# Shaping a minibinder for a Kaistia Tat pathway signal sequence domain protein

The target is a Tat pathway signal sequence domain protein from Kaistia. Its binding site consists mostly of β-strands, which offer backbone groups for hydrogen bonding and a hydrophobic patch bordered by charged side chains.

Target sequence: MSVSSDRKRSGLVQSLACVALLAAGTTTALAEGTPRSISIELNGAEANGKACRLSFVVANGLEQSIDDMALELVLFDKEGRVDRFVVVRTAKVPAGKSRVRQFDIPETTCPSIARILVNDVKECAGAGLTPAACAESIQVASRSDIKFEN

Starting binder, 92 residues long: MDEILKKVEAALEEFLAKRGRKREARKAIKLFKKYYLYYRRKGLPSKKSAAITFKGRKYYTFFLLAQDYVEIYIYNKRRRLLKVYRFKIKRQ

The binder's first strand pairs with the backbone of target Q102 and D104. Its second and third strands cover target R84 through R89, while its second helix meets target D104, P106 and E107.

All structures and binding changes described here come from computational prediction, not from laboratory measurement. Each round edits the best design so far and is compared with it.

## The sheet and its flanking loop

In round 1, R79->L is predicted to impair binding severely. The binder's loop arginine forms a salt bridge with target E72 and rests against target F85, whereas the leucine variant cannot be placed reliably on the target. Leucine is hydrophobic, but it may lack the reach or the flat surface needed to lie against that ring.

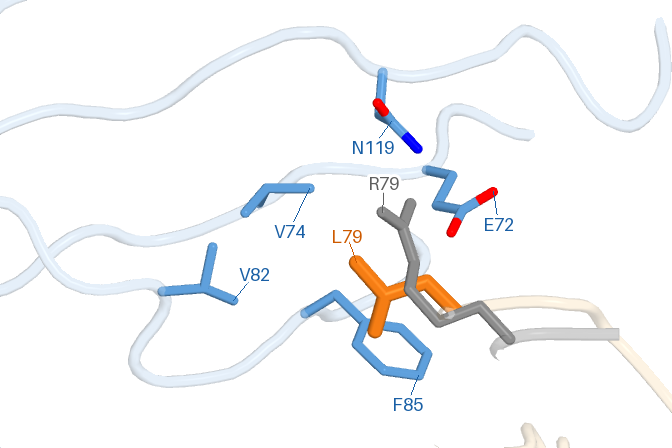
R79->L near target E72, V82 and F85, with the old side chain in gray, the new one in orange and target residues in blue. Each close-up shows one of several predicted models, with close polar atoms joined by dashes; some don't hold up in repeat predictions, and the text doesn't count them.

Round 2 combines Y69->R/R86->Q, and predicted affinity falls sharply. Before the edits, binder Y69 lies against target R89, and binder R86 pairs with target E123 despite also being near R89. No dependable complex emerges afterward. The new arginine may repel R89, and glutamine cannot keep the salt bridge, but these costs cannot be separated.

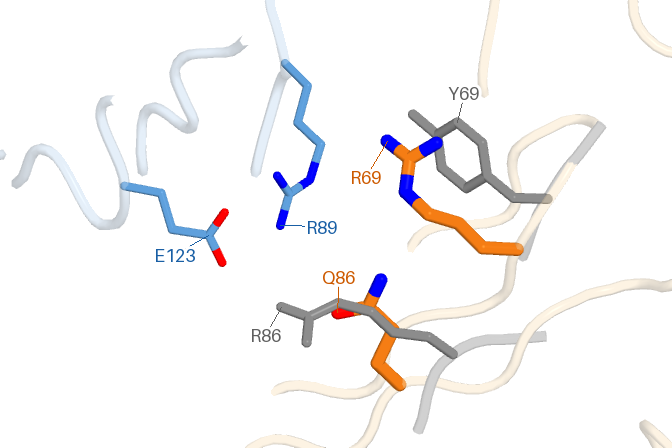
Y69->R/R86->Q beside target R89 and E123.

With L64->F/Y69->D in round 3, predicted binding is much weaker. Both original side chains, on neighboring binder strands, press against target R89, and the variant has no clear binding position. Aspartate might seem a natural partner for arginine, yet it gives up the broad tyrosine ring. The larger phenylalanine could also crowd the site.

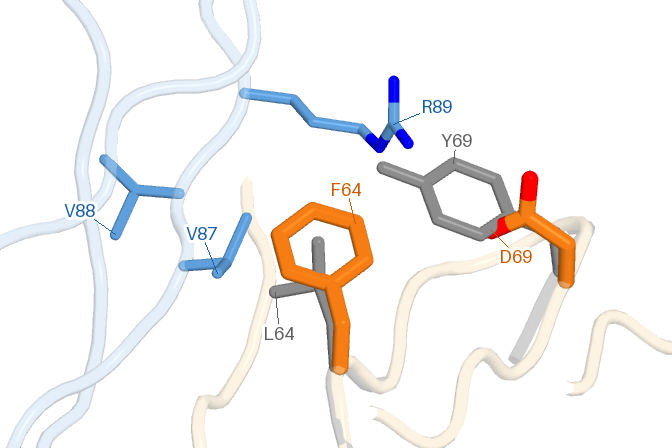
L64->F/Y69->D with target V87, V88 and R89.

## The pairing strand and the helix

Round 4 tests K48->A/A50->S on the binder's first strand, a pair computed to be strongly unfavorable. Binder K48 lies along target R53 and Q102. Alanine removes the like-charge encounter with R53 but only grazes Q102, and neighboring binder K47 loses its backbone hydrogen bond to Q102. Position 50 makes little contact either way. The strand pairing may be loosened, though neither edit can be blamed alone.

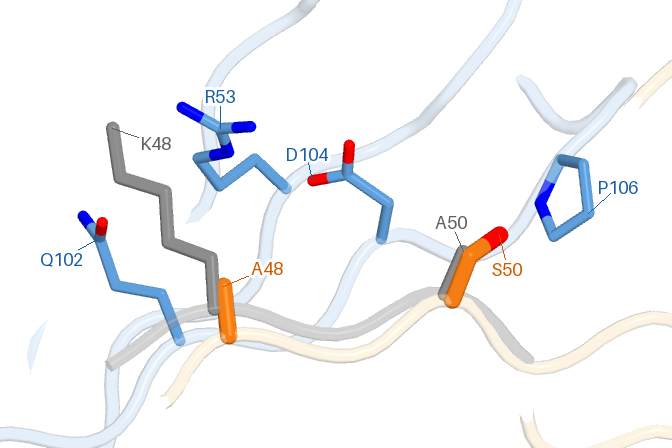
K48->A/A50->S facing target R53, Q102, D104 and P106.

Predicted affinity falls steeply with Y35->H in round 5. From the binder's helix, tyrosine contacts target P106 and E107 and hydrogen-bonds to E107. Histidine keeps the packing but loses the bond, and some sheet contacts shift as well. This suggests that the hydroxyl, held out at tyrosine's full length, matters here.

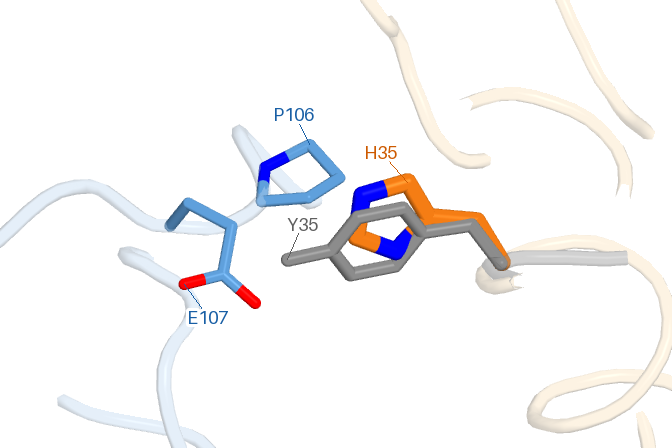
Y35->H next to target P106 and E107.

Round 6, Y35->F/R86->E, is predicted to impair binding greatly, and it yields no trustworthy arrangement of the complex. Phenylalanine lacks the hydroxyl that bonds to target E107, while glutamate puts a negative charge where the binder had paired with target E123. Either change could be costly.

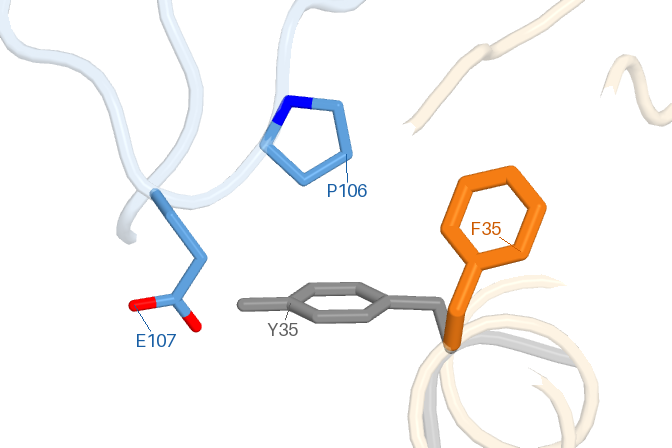
Y35->F near target P106 and E107, with the variant overlaid on the earlier design's pose.

## Around the hydrophobic patch

Round 7 makes the edit R79->Y, and predicted binding is stronger. The binder's loop gives up its salt bridge to target E72 but now touches target V82 as well as F85. Binder Y75 gains a hydrogen bond to E72, while binder Y60 loses its contacts with F85. Given the leucine result, a long side chain with a flat end seems to suit this spot better than hydrophobicity alone. Y79 is carried forward.

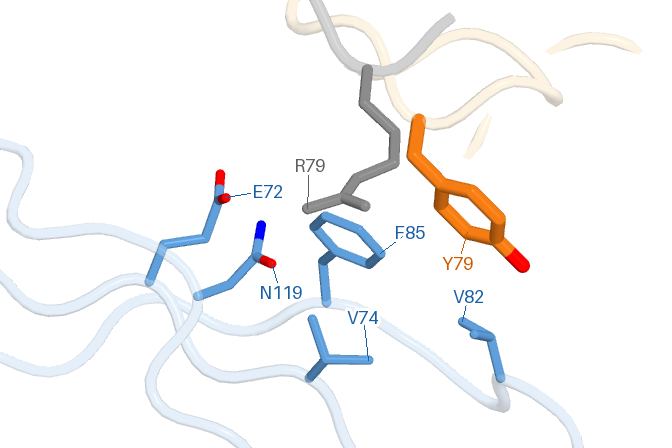
R79->Y among target E72, V74, V82 and F85.

For A51->N/R86->E in round 8, predicted affinity falls a long way. Binder N51 keeps the backbone pairing with target D104, adds a hydrogen bond to that backbone and reaches target I105, although binder I52 loses touch with target P106. Binder E86 now faces the like charge of target E123. That reversal is a plausible cause, but placing a polar amide among hydrophobic residues may also contribute.

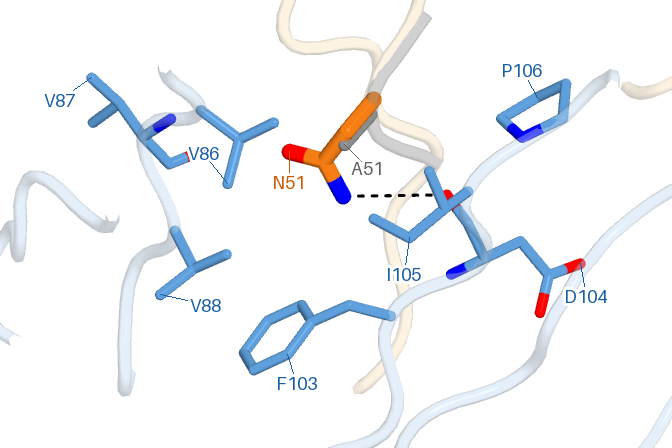
A51->N with target V86, F103, D104 and I105.

The round 9 pair, A50->H/F62->Y, is computed to be highly unfavorable. Beforehand, binder A50 only brushes target D104, and binder F62 sits on target V86 and V87. The variant has no reliable placement, so its contacts cannot explain the result. One possibility is that histidine is too bulky for this part of the pairing strand.

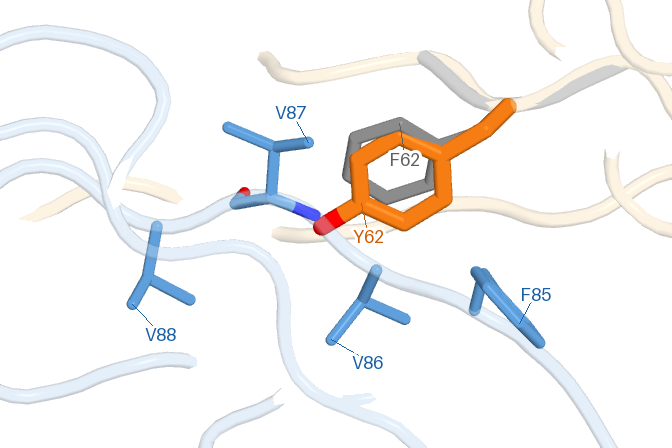
F62->Y by target V86 and V87, with the variant superimposed on the earlier design's pose.

## The borders of the interface

In round 10, I52->M leaves predicted binding weaker. Both side chains contact target P106 from the binder's first strand, so the contacts offer no clear explanation. Isoleucine is β-branched and favors strands, and it may hold this segment more firmly than flexible methionine does.

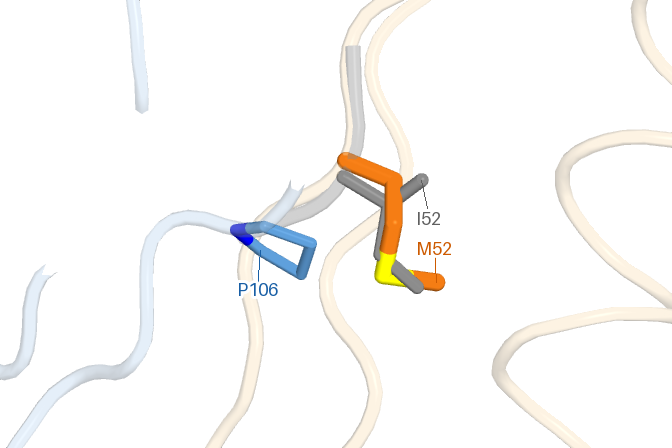
I52->M against target P106.

Round 11 introduces K47->D, and predicted affinity rises markedly. This loop residue, just ahead of the binder's first strand, keeps its backbone hydrogen bond with target Q102. Next door, binder K48 no longer holds its charge close to target R53. Removing a positive charge near an arginine-bearing part of the target may ease repulsion, even without a new salt bridge. D47 joins Y79 in the best design so far.

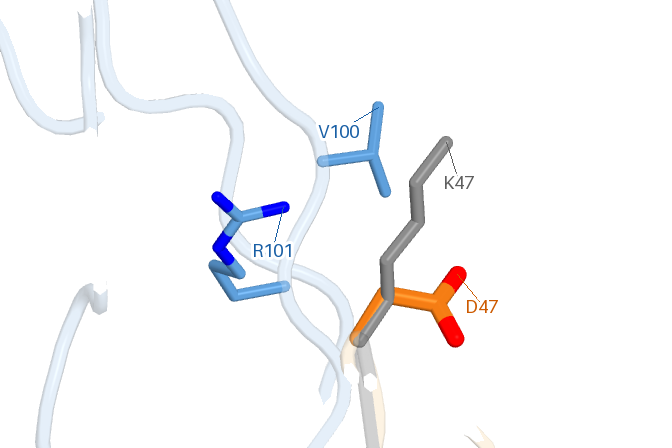
K47->D near target V100 and R101.

After E71->D in round 12, predicted binding is essentially unchanged. Either acid forms a salt bridge from the binder's third strand to target R89, and binder L64 picks up a contact with target V88. The flexible arginine can apparently accommodate a shorter partner. The design retains E71.

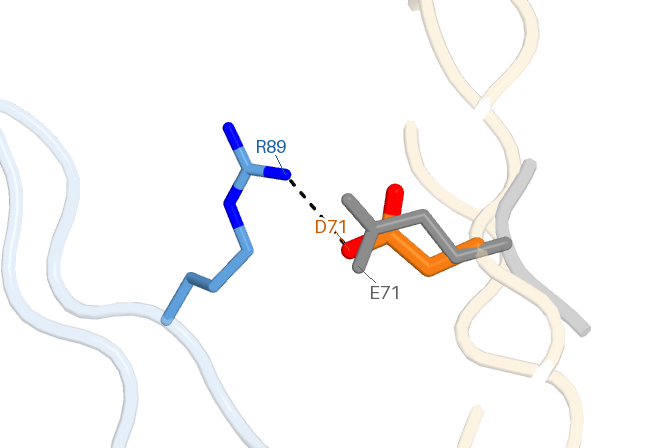
E71->D opposite target R89.

A50->N, the only edit in round 13, is predicted to impair binding drastically. The binder's alanine hardly meets target D104, yet replacing it leaves no well-defined complex. Asparagine may crowd its surroundings or disturb the pairing strand. Serine and histidine here also belonged to poorly ranked variants, which fits a need for alanine, although those rounds included other edits.

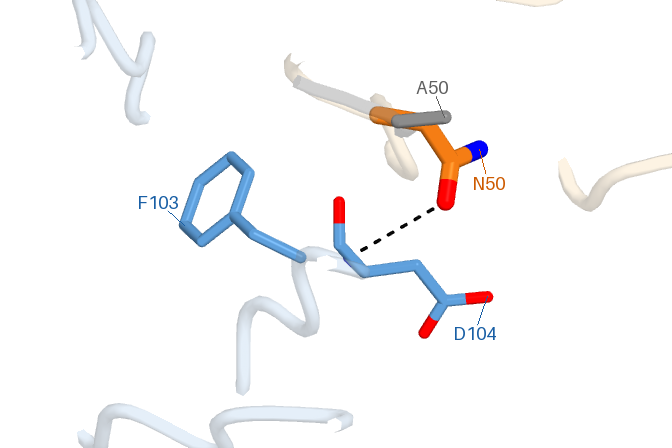
A50->N alongside target F103 and D104.

Round 14 brings together D47->Q/F62->Y, and predicted affinity stays about level. Binder Q47 preserves the backbone bond to target Q102, while binder Y62 keeps its packing and adds a hydrogen bond to the backbone of target V87. However, binder K48 loses a hydrogen bond to Q102 and again approaches target R53, and binder A51 parts from target V86. The edits may each be neutral or may offset one another. Neither is kept.

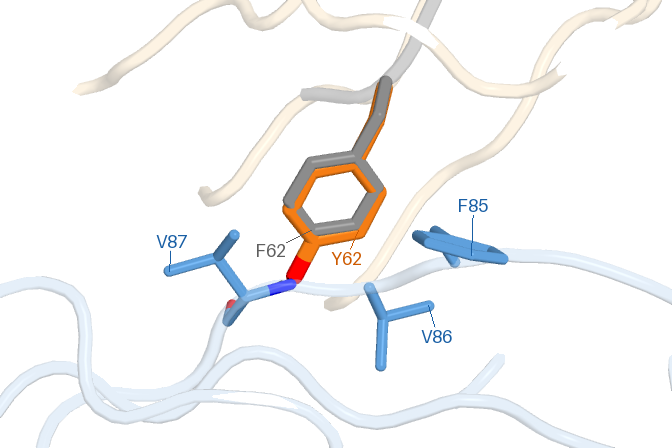
F62->Y over target F85, V86 and V87.

## The helix and the center of the sheet

In round 15, Y39->F is computed to be unfavorable. The tyrosine on the binder's helix both touches and hydrogen-bonds to target D104, whereas phenylalanine scarcely reaches it. As at binder position 35, a hydroxyl directed at a target carboxylate appears to be useful.

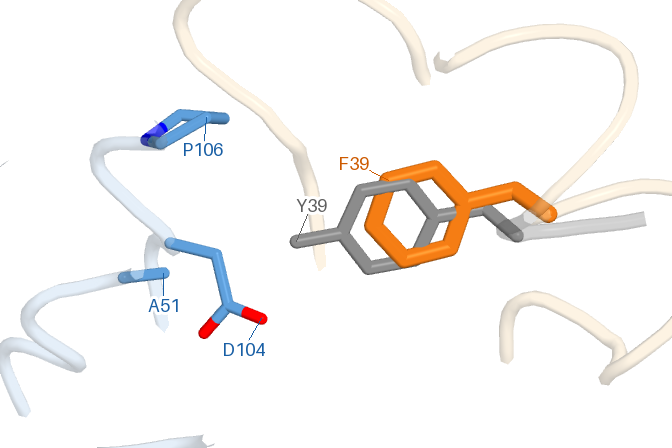
Y39->F near target A51, D104 and P106.

Round 16 applies A51->L/Y60->Q, which is predicted to improve binding. The binder's alanine at 51 packs only against target V86, while leucine also reaches V88, F103 and I105 and preserves the backbone pairing with D104. Binder Y60 has no persistent contact by this stage, but glutamine lies against target R84 and hydrogen-bonds to the backbone of target F85. Fuller hydrophobic packing and the added polar contact could both help, and the edits are carried forward together.

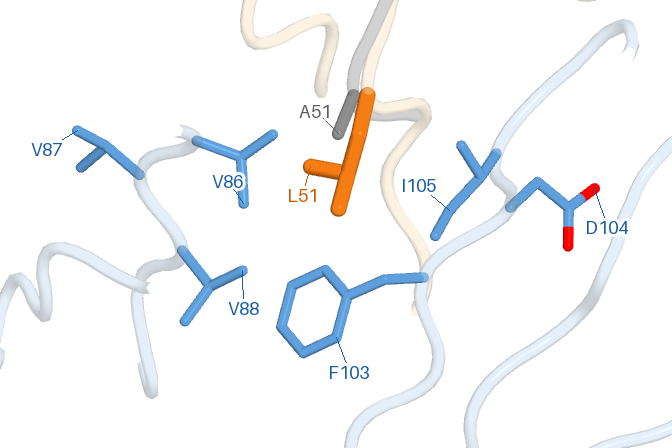
A51->L among target V86, V88, F103 and I105.

With Y35->F/F62->Y in round 17, predicted binding is far weaker. The original binder residues engage target P106 and E107 from the helix and target V86 and V87 from the sheet, but the variant cannot be positioned with confidence. Since Y62 was tolerated in round 14, suspicion falls on the missing hydroxyl at binder position 35. This remains an inference, because the surrounding sequence differs.

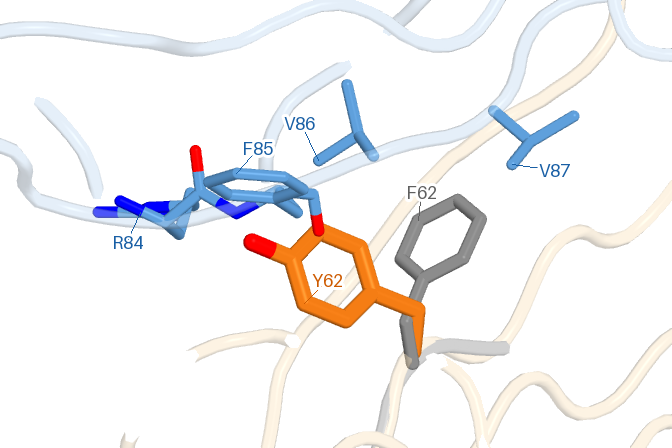
F62->Y with target R84 through V87, the variant being laid over the earlier design's pose.

## The interface as a whole

The best design overall carries K47->D/A51->L/Y60->Q/R79->Y, and its predicted binding is much stronger than that of the starting design.

Final sequence: MDEILKKVEAALEEFLAKRGRKREARKAIKLFKKYYLYYRRKGLPSDKSALITFKGRKYQTFFLLAQDYVEIYIYNKRYRLLKVYRFKIKRQ

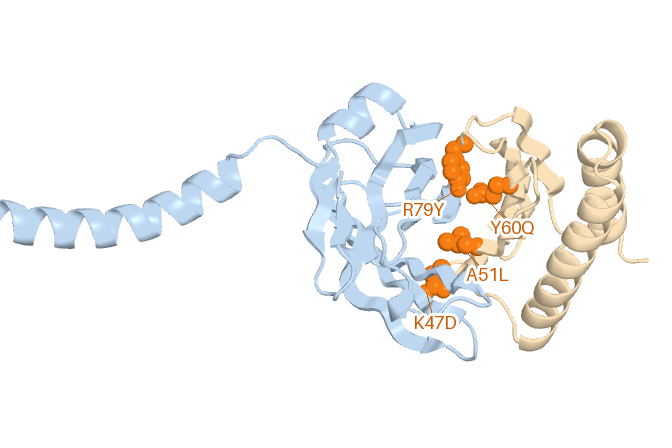
The final complex, with the target in pale blue, the binder in pale orange and side chains that differ from the start as orange spheres.

The predictions favor a binder that pairs its backbone with target Q102 and D104 through positions 47, 49 and 51, then covers the adjacent hydrophobic surface. Binder L51 fills the space by target V86, V88, F103 and I105, an aromatic ring at 62 covers target V86 and V87, and Y79 spans target V82 and F85. Binder Q60, tested only with L51, adds a hydrogen bond to the target's backbone.

Around that center, the preferred side chains are polar: binder tyrosines at 35 and 39 for target E107 and D104, an acid at 71 for target R89, and arginine at 86 for target E123. At binder position 47, aspartate is favored over lysine, and glutamine may also serve.

In the binder, the predictions argue against removing the helix hydroxyls, enlarging A50, or placing methionine at 52 or leucine at 79. They also support keeping K48, L64, Y69 and R86, although the evidence for those positions comes only from paired edits.